Student: The target is a GAF domain-containing protein from Kwoniella: MAQAPPTQISRPDVSAPNPPVFDDIAQKSKEAFDYVDLTILQWIDERHALKRIYSTAPENYPVGGEKIMTKGAPWPETVVKRHEPYASYDTEELQATYVDTPYLTAMGVHQCICVPIFDKSGNTVAALNFLGAKDQWDQSIIPGMQELAKAQGTDAFNRFIASR

The starting minibinder is: SAAEENERIMQIIKQILQNILKKLQKLLADDDVSEDDKAEFREMVEEAQEALQELEDDNVDAAALLQKVLQQFSPLMA

Backbone model:
């Protein structure tokens, strides 16, 4: 590994700015999918963790911090190991995955679709995390989300890494 | 009404904090999680319990507490 992981989970700085390299993919995604909110999550393989690196709602979902994933958790098994989207299409599915579902539903979010961003070798390095309204999407939206992640996500993520 | 909205937000906070405590219990029991990370999770348990106590205050600003909880526990959020 190129660098040792931190010894403690990092917490976000609510004032941390969005990286502008993701502004275009966020705008294009809004035009295509009309999400309620978008976050972009970096996969930190050496810590088995996710880190939020972009947020359209930074007041409540700030950039930064690490979400440590338990081994065998459904999200990394699906998105990282199988290279597949992870989707929650209703409140019960959200509640099974996200501790903040009571807030999400109160603000009108009832769906969450997470699609991987791959590096050139096909490994998951990040993900687009789309928050949607009730009954907004079904499985038919997934190929378009995957195509946008492929067409723009990998390049945007590489620019993000280069600019750190 | 304002009182009804404040009570609704307090129930949202309570539910989120209960979910957070369940998640932290799983992380603290996970042998693959480092002891340094577990120390931080134990601190988060104390913070979640303190936030639950703040809900007992008759004068709590529930909207402000919700935002604080979402920010403070952001590593566990969607």
């Amino acid at each position: 590994m190129a660098q040792a992981p931190p010894t403690q989970i990092s917490r976000p700085d609510v004032s941390a700015p969005n990286p502008p390299v993701f502004d275009d993919i966020a705008q294009k995604s809004k035009e295509a999918f009309d999400y309620v909110d978008l976050t972009i999550l970096q996969w930190i393989d050496e810590r088995h963790a996710l880190k939020r690196i972009y947020s359209t709602a930074p007041e409540n979902y700030p950039v930064g911090g690490e979400k440590i994933m338990t081994k065998g958790a459904p999200w990394p098994e699906t998105v990282v190991k199988r290279h597949e989207p992870y989707a929650s299409y209703d409140t019960e599915e959200l509640q099974a995955t996200y501790v903040d579902t009571p807030y999400l539903t109160a603000m009108g979010v009832h769906q969450c679709i997470c699609v991987p961003i791959f590096d050139k070798s096909g490994n998951t390095v990040a993900a687009l995390n789309f928050l949607g309204a009730k009954d907004q999407w079904d499985q038919s939206i997934i190929p378009g989300m995957q195509e946008l992640a492929k067409a723009q996500g990998t390049d945007a993520f590489n620019r993000f890494i280069a600019s750190r | 009404s304002a009182a009804e909205e404040n009570e609704r937000i307090m129930q949202i906070i309570k539910q989120i904090l209960q979910n957070i405590l369940k998640k932290l219990q799983k992380l603290l029991a996970d042998d693959d999680v480092s002891e340094d990370d577990k120390a931080e999770f134990r601190e988060m348990v104390e913070e979640a319990q303190e936030a639950l106590q703040e809900l007992e205050d008759d004068n709590v600003d529930a909207a402000a507490l919700l935002q604080k909880v979402l920010q403070q526990f952001s590593p566990l959020m969607a």

How does it sit?

Tutor: Its first helix lies against target Val99, Pro102 and Tyr103, and its second forms salt bridges with target Arg11 and Arg47. The third leads into a tail whose backbone hydrogen-bonds to target Arg52. Every structure and outcome here is computed, not measured.

Student: Binder Leu76 grazes target Lys67 and Val99, while binder Met77 rests on target Tyr61, Val99 and Asp100. What's the verdict on isoleucine in place of Leu76 with lysine in place of Met77?

Tutor: Unfavorable: far weaker predicted binding, with no reliable pose. Burying lysine's charge may be costly, but either edit could be responsible.

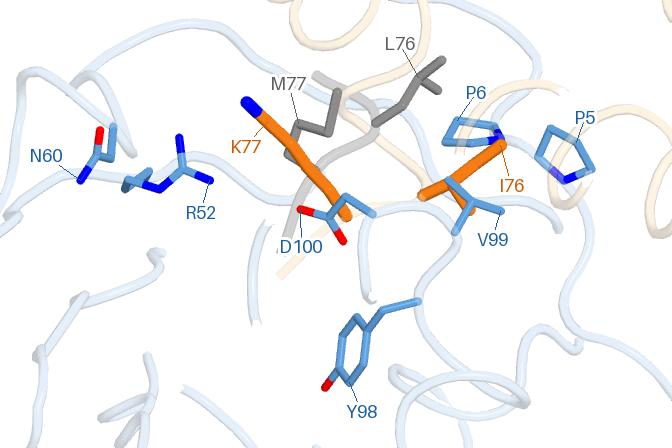
Lysine in place of Met77 and isoleucine in place of Leu76 near target Val99 and Asp100, with old side chains gray, new ones orange and target residues blue. Only one of the repeated predictions is pictured each time, with dashes for its possible hydrogen bonds; the text follows the consensus of the predictions, so the two can differ.

Student: Binder Asp36 touches target Thr7. Would glycine in its place be an upgrade?

Tutor: No, a predicted wash. Glycine only brushes that stretch, so the side chain seems dispensable.

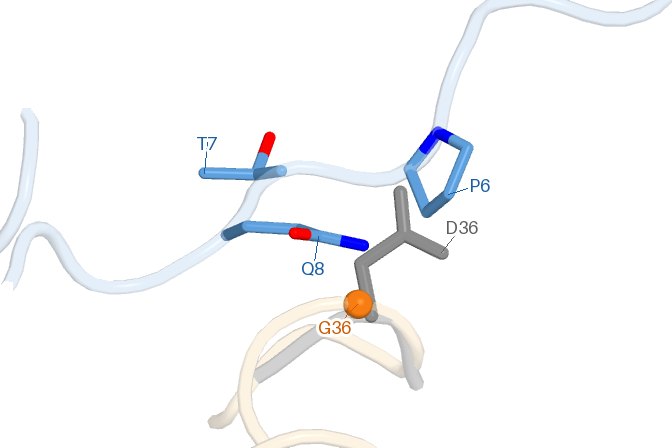
Glycine in place of Asp36, near target Thr7.

Student: Binder Asp37 bonds to target Arg47 and the Ile9 backbone. Does tyrosine in its place, with glutamate in place of the lightly engaged Leu76, do anything?

Tutor: Yes, predicted binding falls sharply, leaving the pose uncertain. Losing a salt bridge or adding charge beside the tail could explain it.

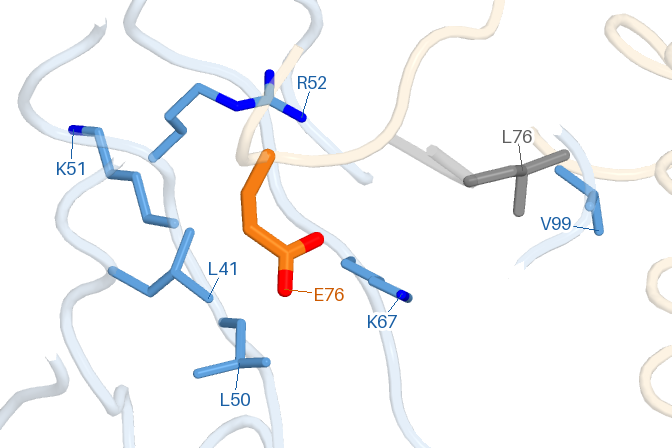
Glutamate in place of Leu76, laid onto the earlier pose near target Lys67 and Val99.

Student: What's the verdict on valine in place of Ile12, which touches target Pro102 and Tyr103?

Tutor: Indifferent: no real predicted change. Valine keeps both contacts, so the extra carbon seems unnecessary.

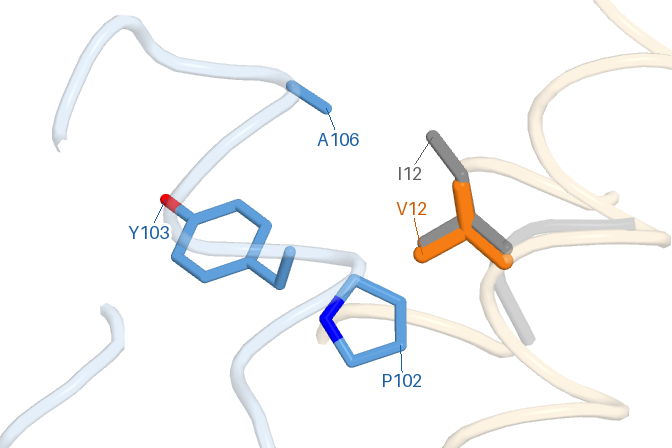
Valine in place of Ile12, beside target Pro102 and Tyr103.

Student: Binder Glu40 meets target Ile9 and Arg11. Would aspartate in its place be an upgrade, with phenylalanine in place of Met77 against target Tyr61?

Tutor: Yes, a predicted upgrade, and both enter the running best. Asp40 trades the salt bridge to target Arg11 for hydrogen bonds to the Gln8 and Ile9 backbone. Phe77 keeps methionine's packing partners, and its backbone bonds to target Arg52. The ring may fill that space better, though neither edit is isolated.

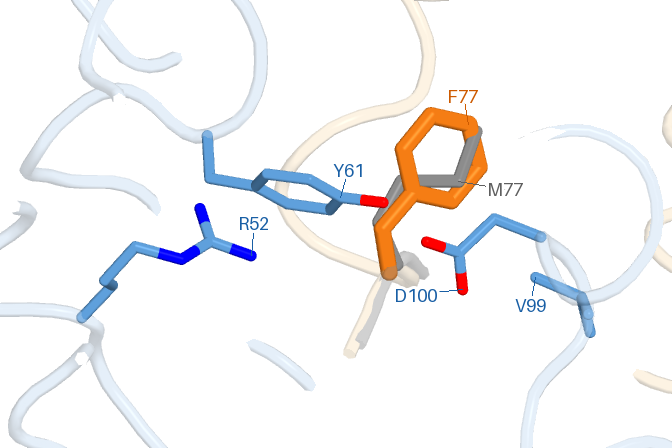
Phenylalanine in place of Met77, among target Arg52, Tyr61 and Val99.

Student: Does histidine in place of Asp37, the partner of target Arg47, do anything?

Tutor: Yes, it weakens predicted binding. Histidine leans on target Ile9 and Ile68, which apparently cannot repay the lost salt bridge and the contacts binder Asp40 also loses.

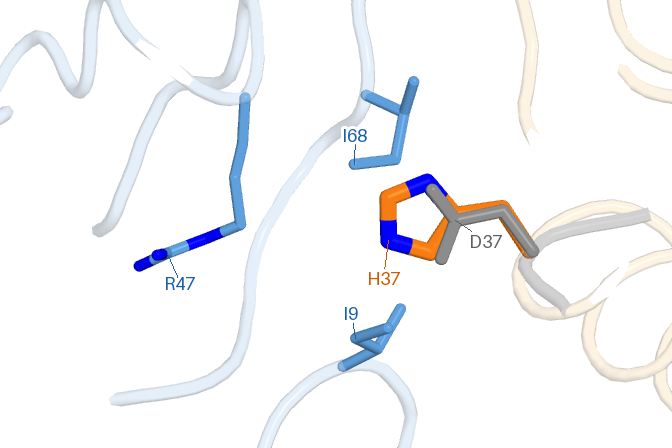
Histidine in place of Asp37, near target Ile9, Arg47 and Ile68.

Student: Binder Ile20 touches target Val99, and binder Glu43 hydrogen-bonds to target Gln8. What's the verdict on asparagine in place of Ile20 with arginine in place of Glu43?

Tutor: Much weaker predicted binding, and no dependable pose. Asparagine may spoil hydrophobic packing and arginine may disrupt the hydrogen bond, but their effects can't be separated.

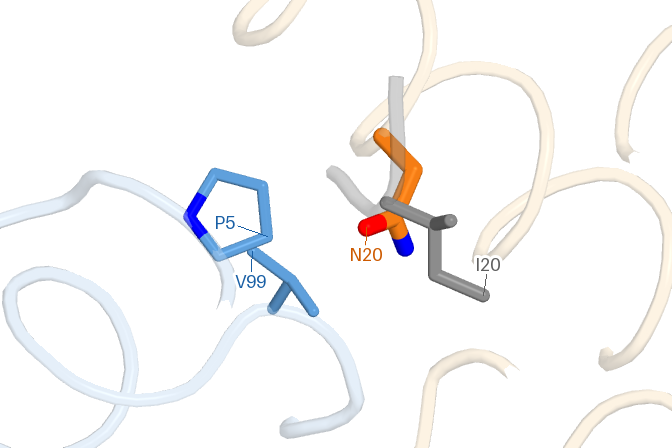
Asparagine in place of Ile20, near target Val99.

Student: Binder Leu27 sits against target Ile68 and Thr70. Would phenylalanine in its place be an upgrade?

Tutor: No, a predicted downgrade. The ring also reaches target Met69, but binder Asp30 loses its hydrogen bond to target Lys71. The bulk may displace the binder's loop.

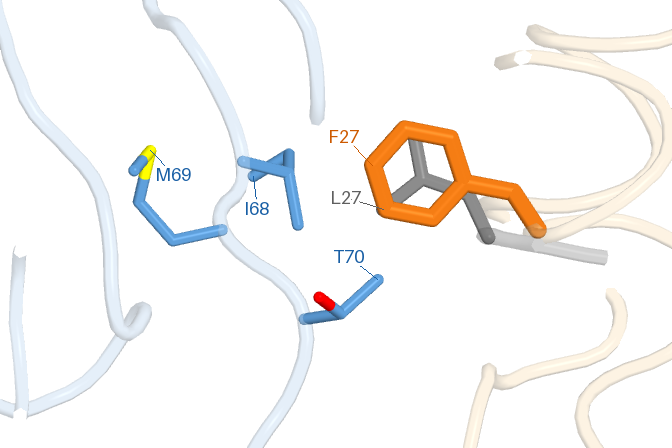
Phenylalanine in place of Leu27, beside target Ile68, Met69 and Thr70.

Student: Binder Asn19 hydrogen-bonds to target Gln95 and the Val99 backbone. Does tyrosine in its place do anything, again with phenylalanine in place of Leu27?

Tutor: Yes, the pair greatly weakens predicted binding. Tyr19 loses the backbone bond, Phe27 shifts to target Ala4 and Pro5, and the salt bridge to target Arg47 disappears. Phe27 alone costs less, so tyrosine probably adds harm.

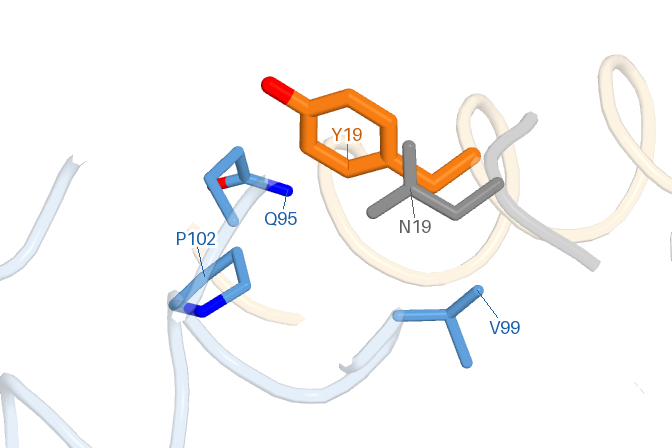
Tyrosine in place of Asn19, near target Gln95, Val99 and Pro102.

Student: Binder Ile16 touches target Pro102, and binder Lys23 meets target Val99 near Lys67. What's the verdict on leucine in place of Ile16 with glutamate in place of Lys23?

Tutor: Favorable: stronger predicted binding, so both carry forward. Leu16 adds contact with target Asp100 and Tyr103, while Glu23 stays on target Val99. Relieving repulsion between the lysines is plausible, though this trial can't assign credit.

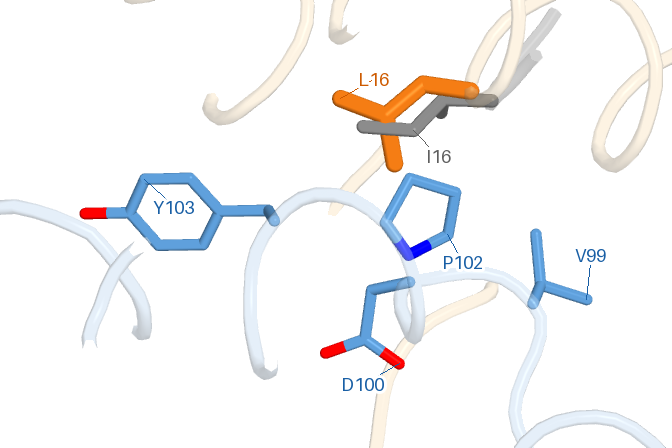
Leucine in place of Ile16, beside target Asp100, Pro102 and Tyr103.

Student: Binder Arg8 skims target Ala106, and binder Leu70 contacts target Asn60 and Tyr103. Would leucine in place of Arg8 with glutamate in place of Leu70 be an upgrade?

Tutor: More of a wash, as modelled. Leu8 makes no lasting contact, and Glu70 hydrogen-bonds to target Tyr103, perhaps offsetting packing lost along the binder's first helix.

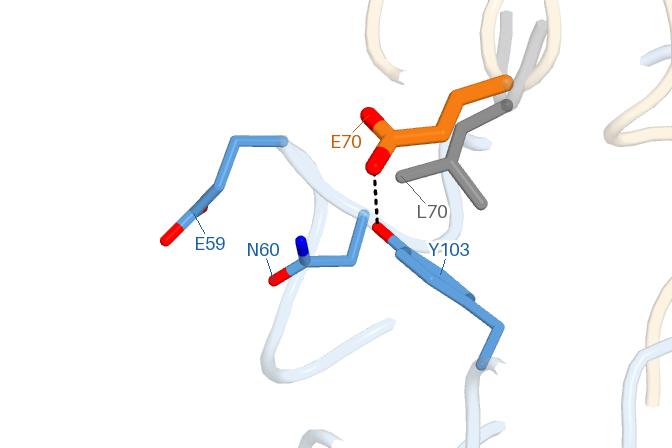
Glutamate in place of Leu70, near target Asn60 and Tyr103.

Student: Binder Glu47 currently lacks a steady partner, while binder Phe77 meets target Tyr61, Val99 and Asp100. Does methionine in place of Glu47 with tyrosine in place of Phe77 do anything?

Tutor: Not really, the prediction is neutral. Met47 stays unengaged, and Tyr77 retains only target Asp100 and the backbone bond to target Arg52. The contacts don't explain why reduced packing is tolerated.

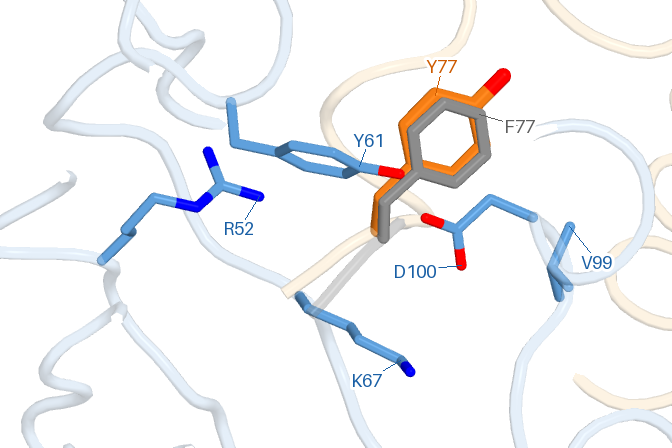
Tyrosine in place of Phe77, near target Arg52, Tyr61 and Asp100.

Student: Binder Ser74 meets target Arg52 and Pro62. What's the verdict on asparagine in its place, with isoleucine in place of Leu16 beside target Asp100?

Tutor: No real predicted change. Asn74 adds a bond to target Asn60's backbone, but other contacts with that residue vanish and Ile16 leaves target Asp100. Gains and losses may cancel.

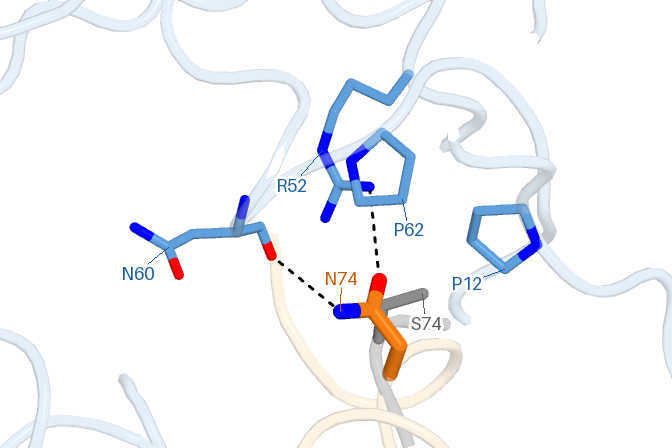
Asparagine in place of Ser74, among target Arg52, Asn60 and Pro62.

Student: Binder Ala78 touches target Tyr98 and bonds through its backbone to target Arg52. Would tyrosine in its place be an upgrade?

Tutor: Yes, a predicted upgrade that joins the running best. Tyr78 keeps those contacts, bonds through its backbone to target Thr39, and reaches target Leu41, Leu50, Lys67, Met69, Trp75 and Thr97. It likely fills a largely hydrophobic pocket that alanine leaves empty.

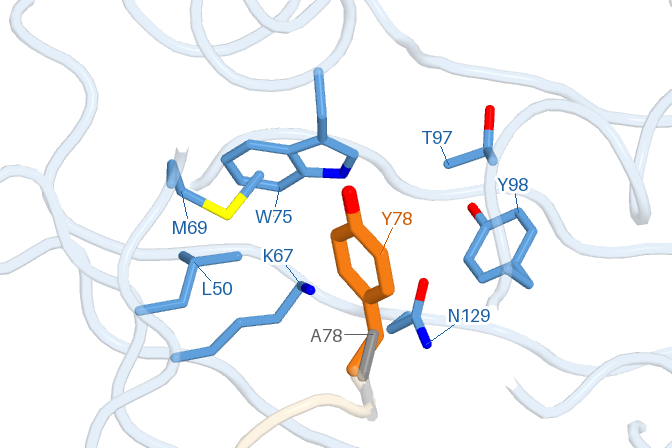
Tyrosine in place of Ala78, among target Leu50, Met69, Trp75 and Tyr98.

Student: Binder Leu16 now touches only target Asp100, and binder Asp32 pairs with target Lys71. Does isoleucine in place of Leu16 with asparagine in place of Asp32 do anything?

Tutor: Not really, predicted binding holds level. Ile16 meets target Pro102 and Tyr103, and Asn32 touches target Lys71 without the salt bridge. That bridge seems optional, and either hydrophobic residue appears to serve at 16.

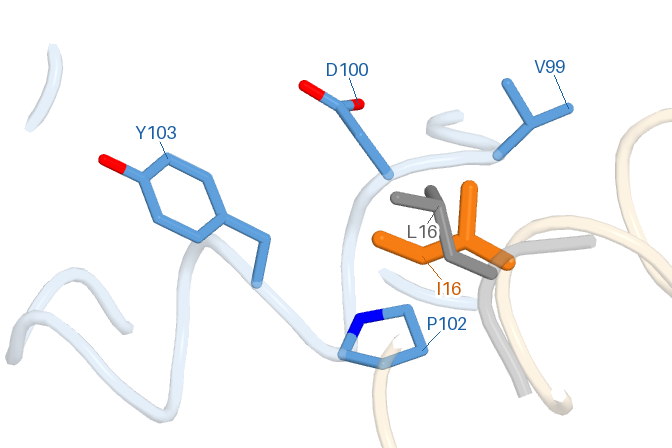
Isoleucine in place of Leu16, beside target Pro102 and Tyr103.

Student: What's the verdict on methionine in place of Glu23, which rests on target Val99?

Tutor: Unfavorable: weaker predicted binding. Methionine adds contact with target Pro5, but binder Leu27 leaves target Ile68 and Thr70. Negative charge near target Lys67 may help position the helix, although no salt bridge appears.

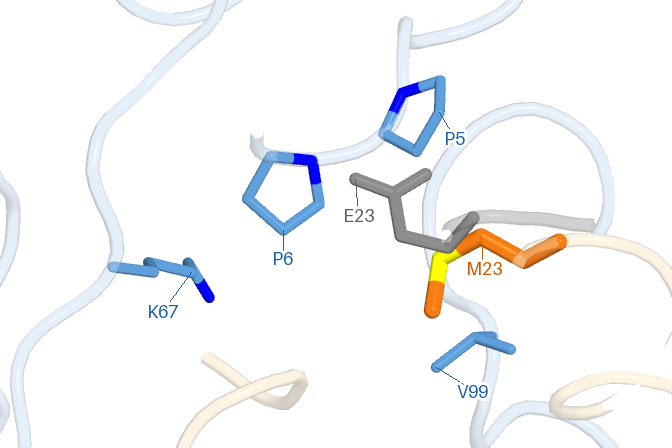
Methionine in place of Glu23, near target Pro5, Lys67 and Val99.

Student: Which design comes out best?

Tutor: The one carrying Leu16, Glu23, Asp40, Phe77 and Tyr78: SAAEENERIMQIIKQLLQNILKELQKLLADDDVSEDDKADFREMVEEAQEALQELEDDNVDAAALLQKVLQQFSPLFY

Its interface is confidently modelled, and its predicted binding is far better than the start's.

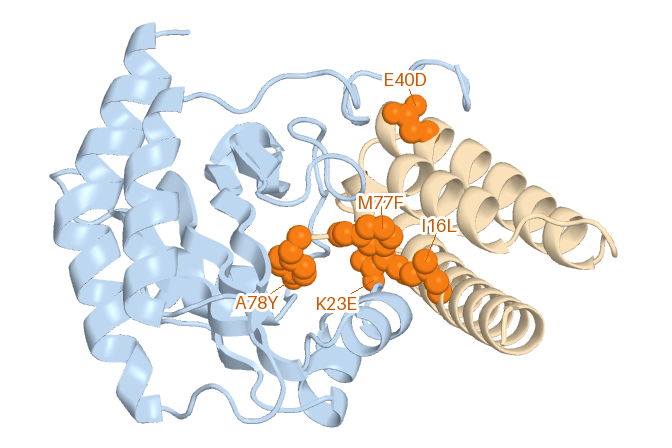
The final complex, with the target pale blue, the binder pale orange and changed side chains as orange spheres.

Student: So what does this target want?

Tutor: The predictions favor an aromatic tail on the binder: tyrosine at 78 for the pocket by target Trp75, the clearest single gain, and probably a ring at 77, both with backbones bonded to target Arg52. They also favor binder Asp37 opposite target Arg47, binder Asn19 against target Val99's backbone, glutamate at 23, and moderately sized hydrophobic side chains at 12, 16 and 27.

They disfavor extra bulk at binder position 27, methionine at 23 and losing the acid at 37. Charges at 76 or 77, tyrosine at 19, asparagine at 20 and arginine at 43 also look risky, though that evidence comes only from paired edits.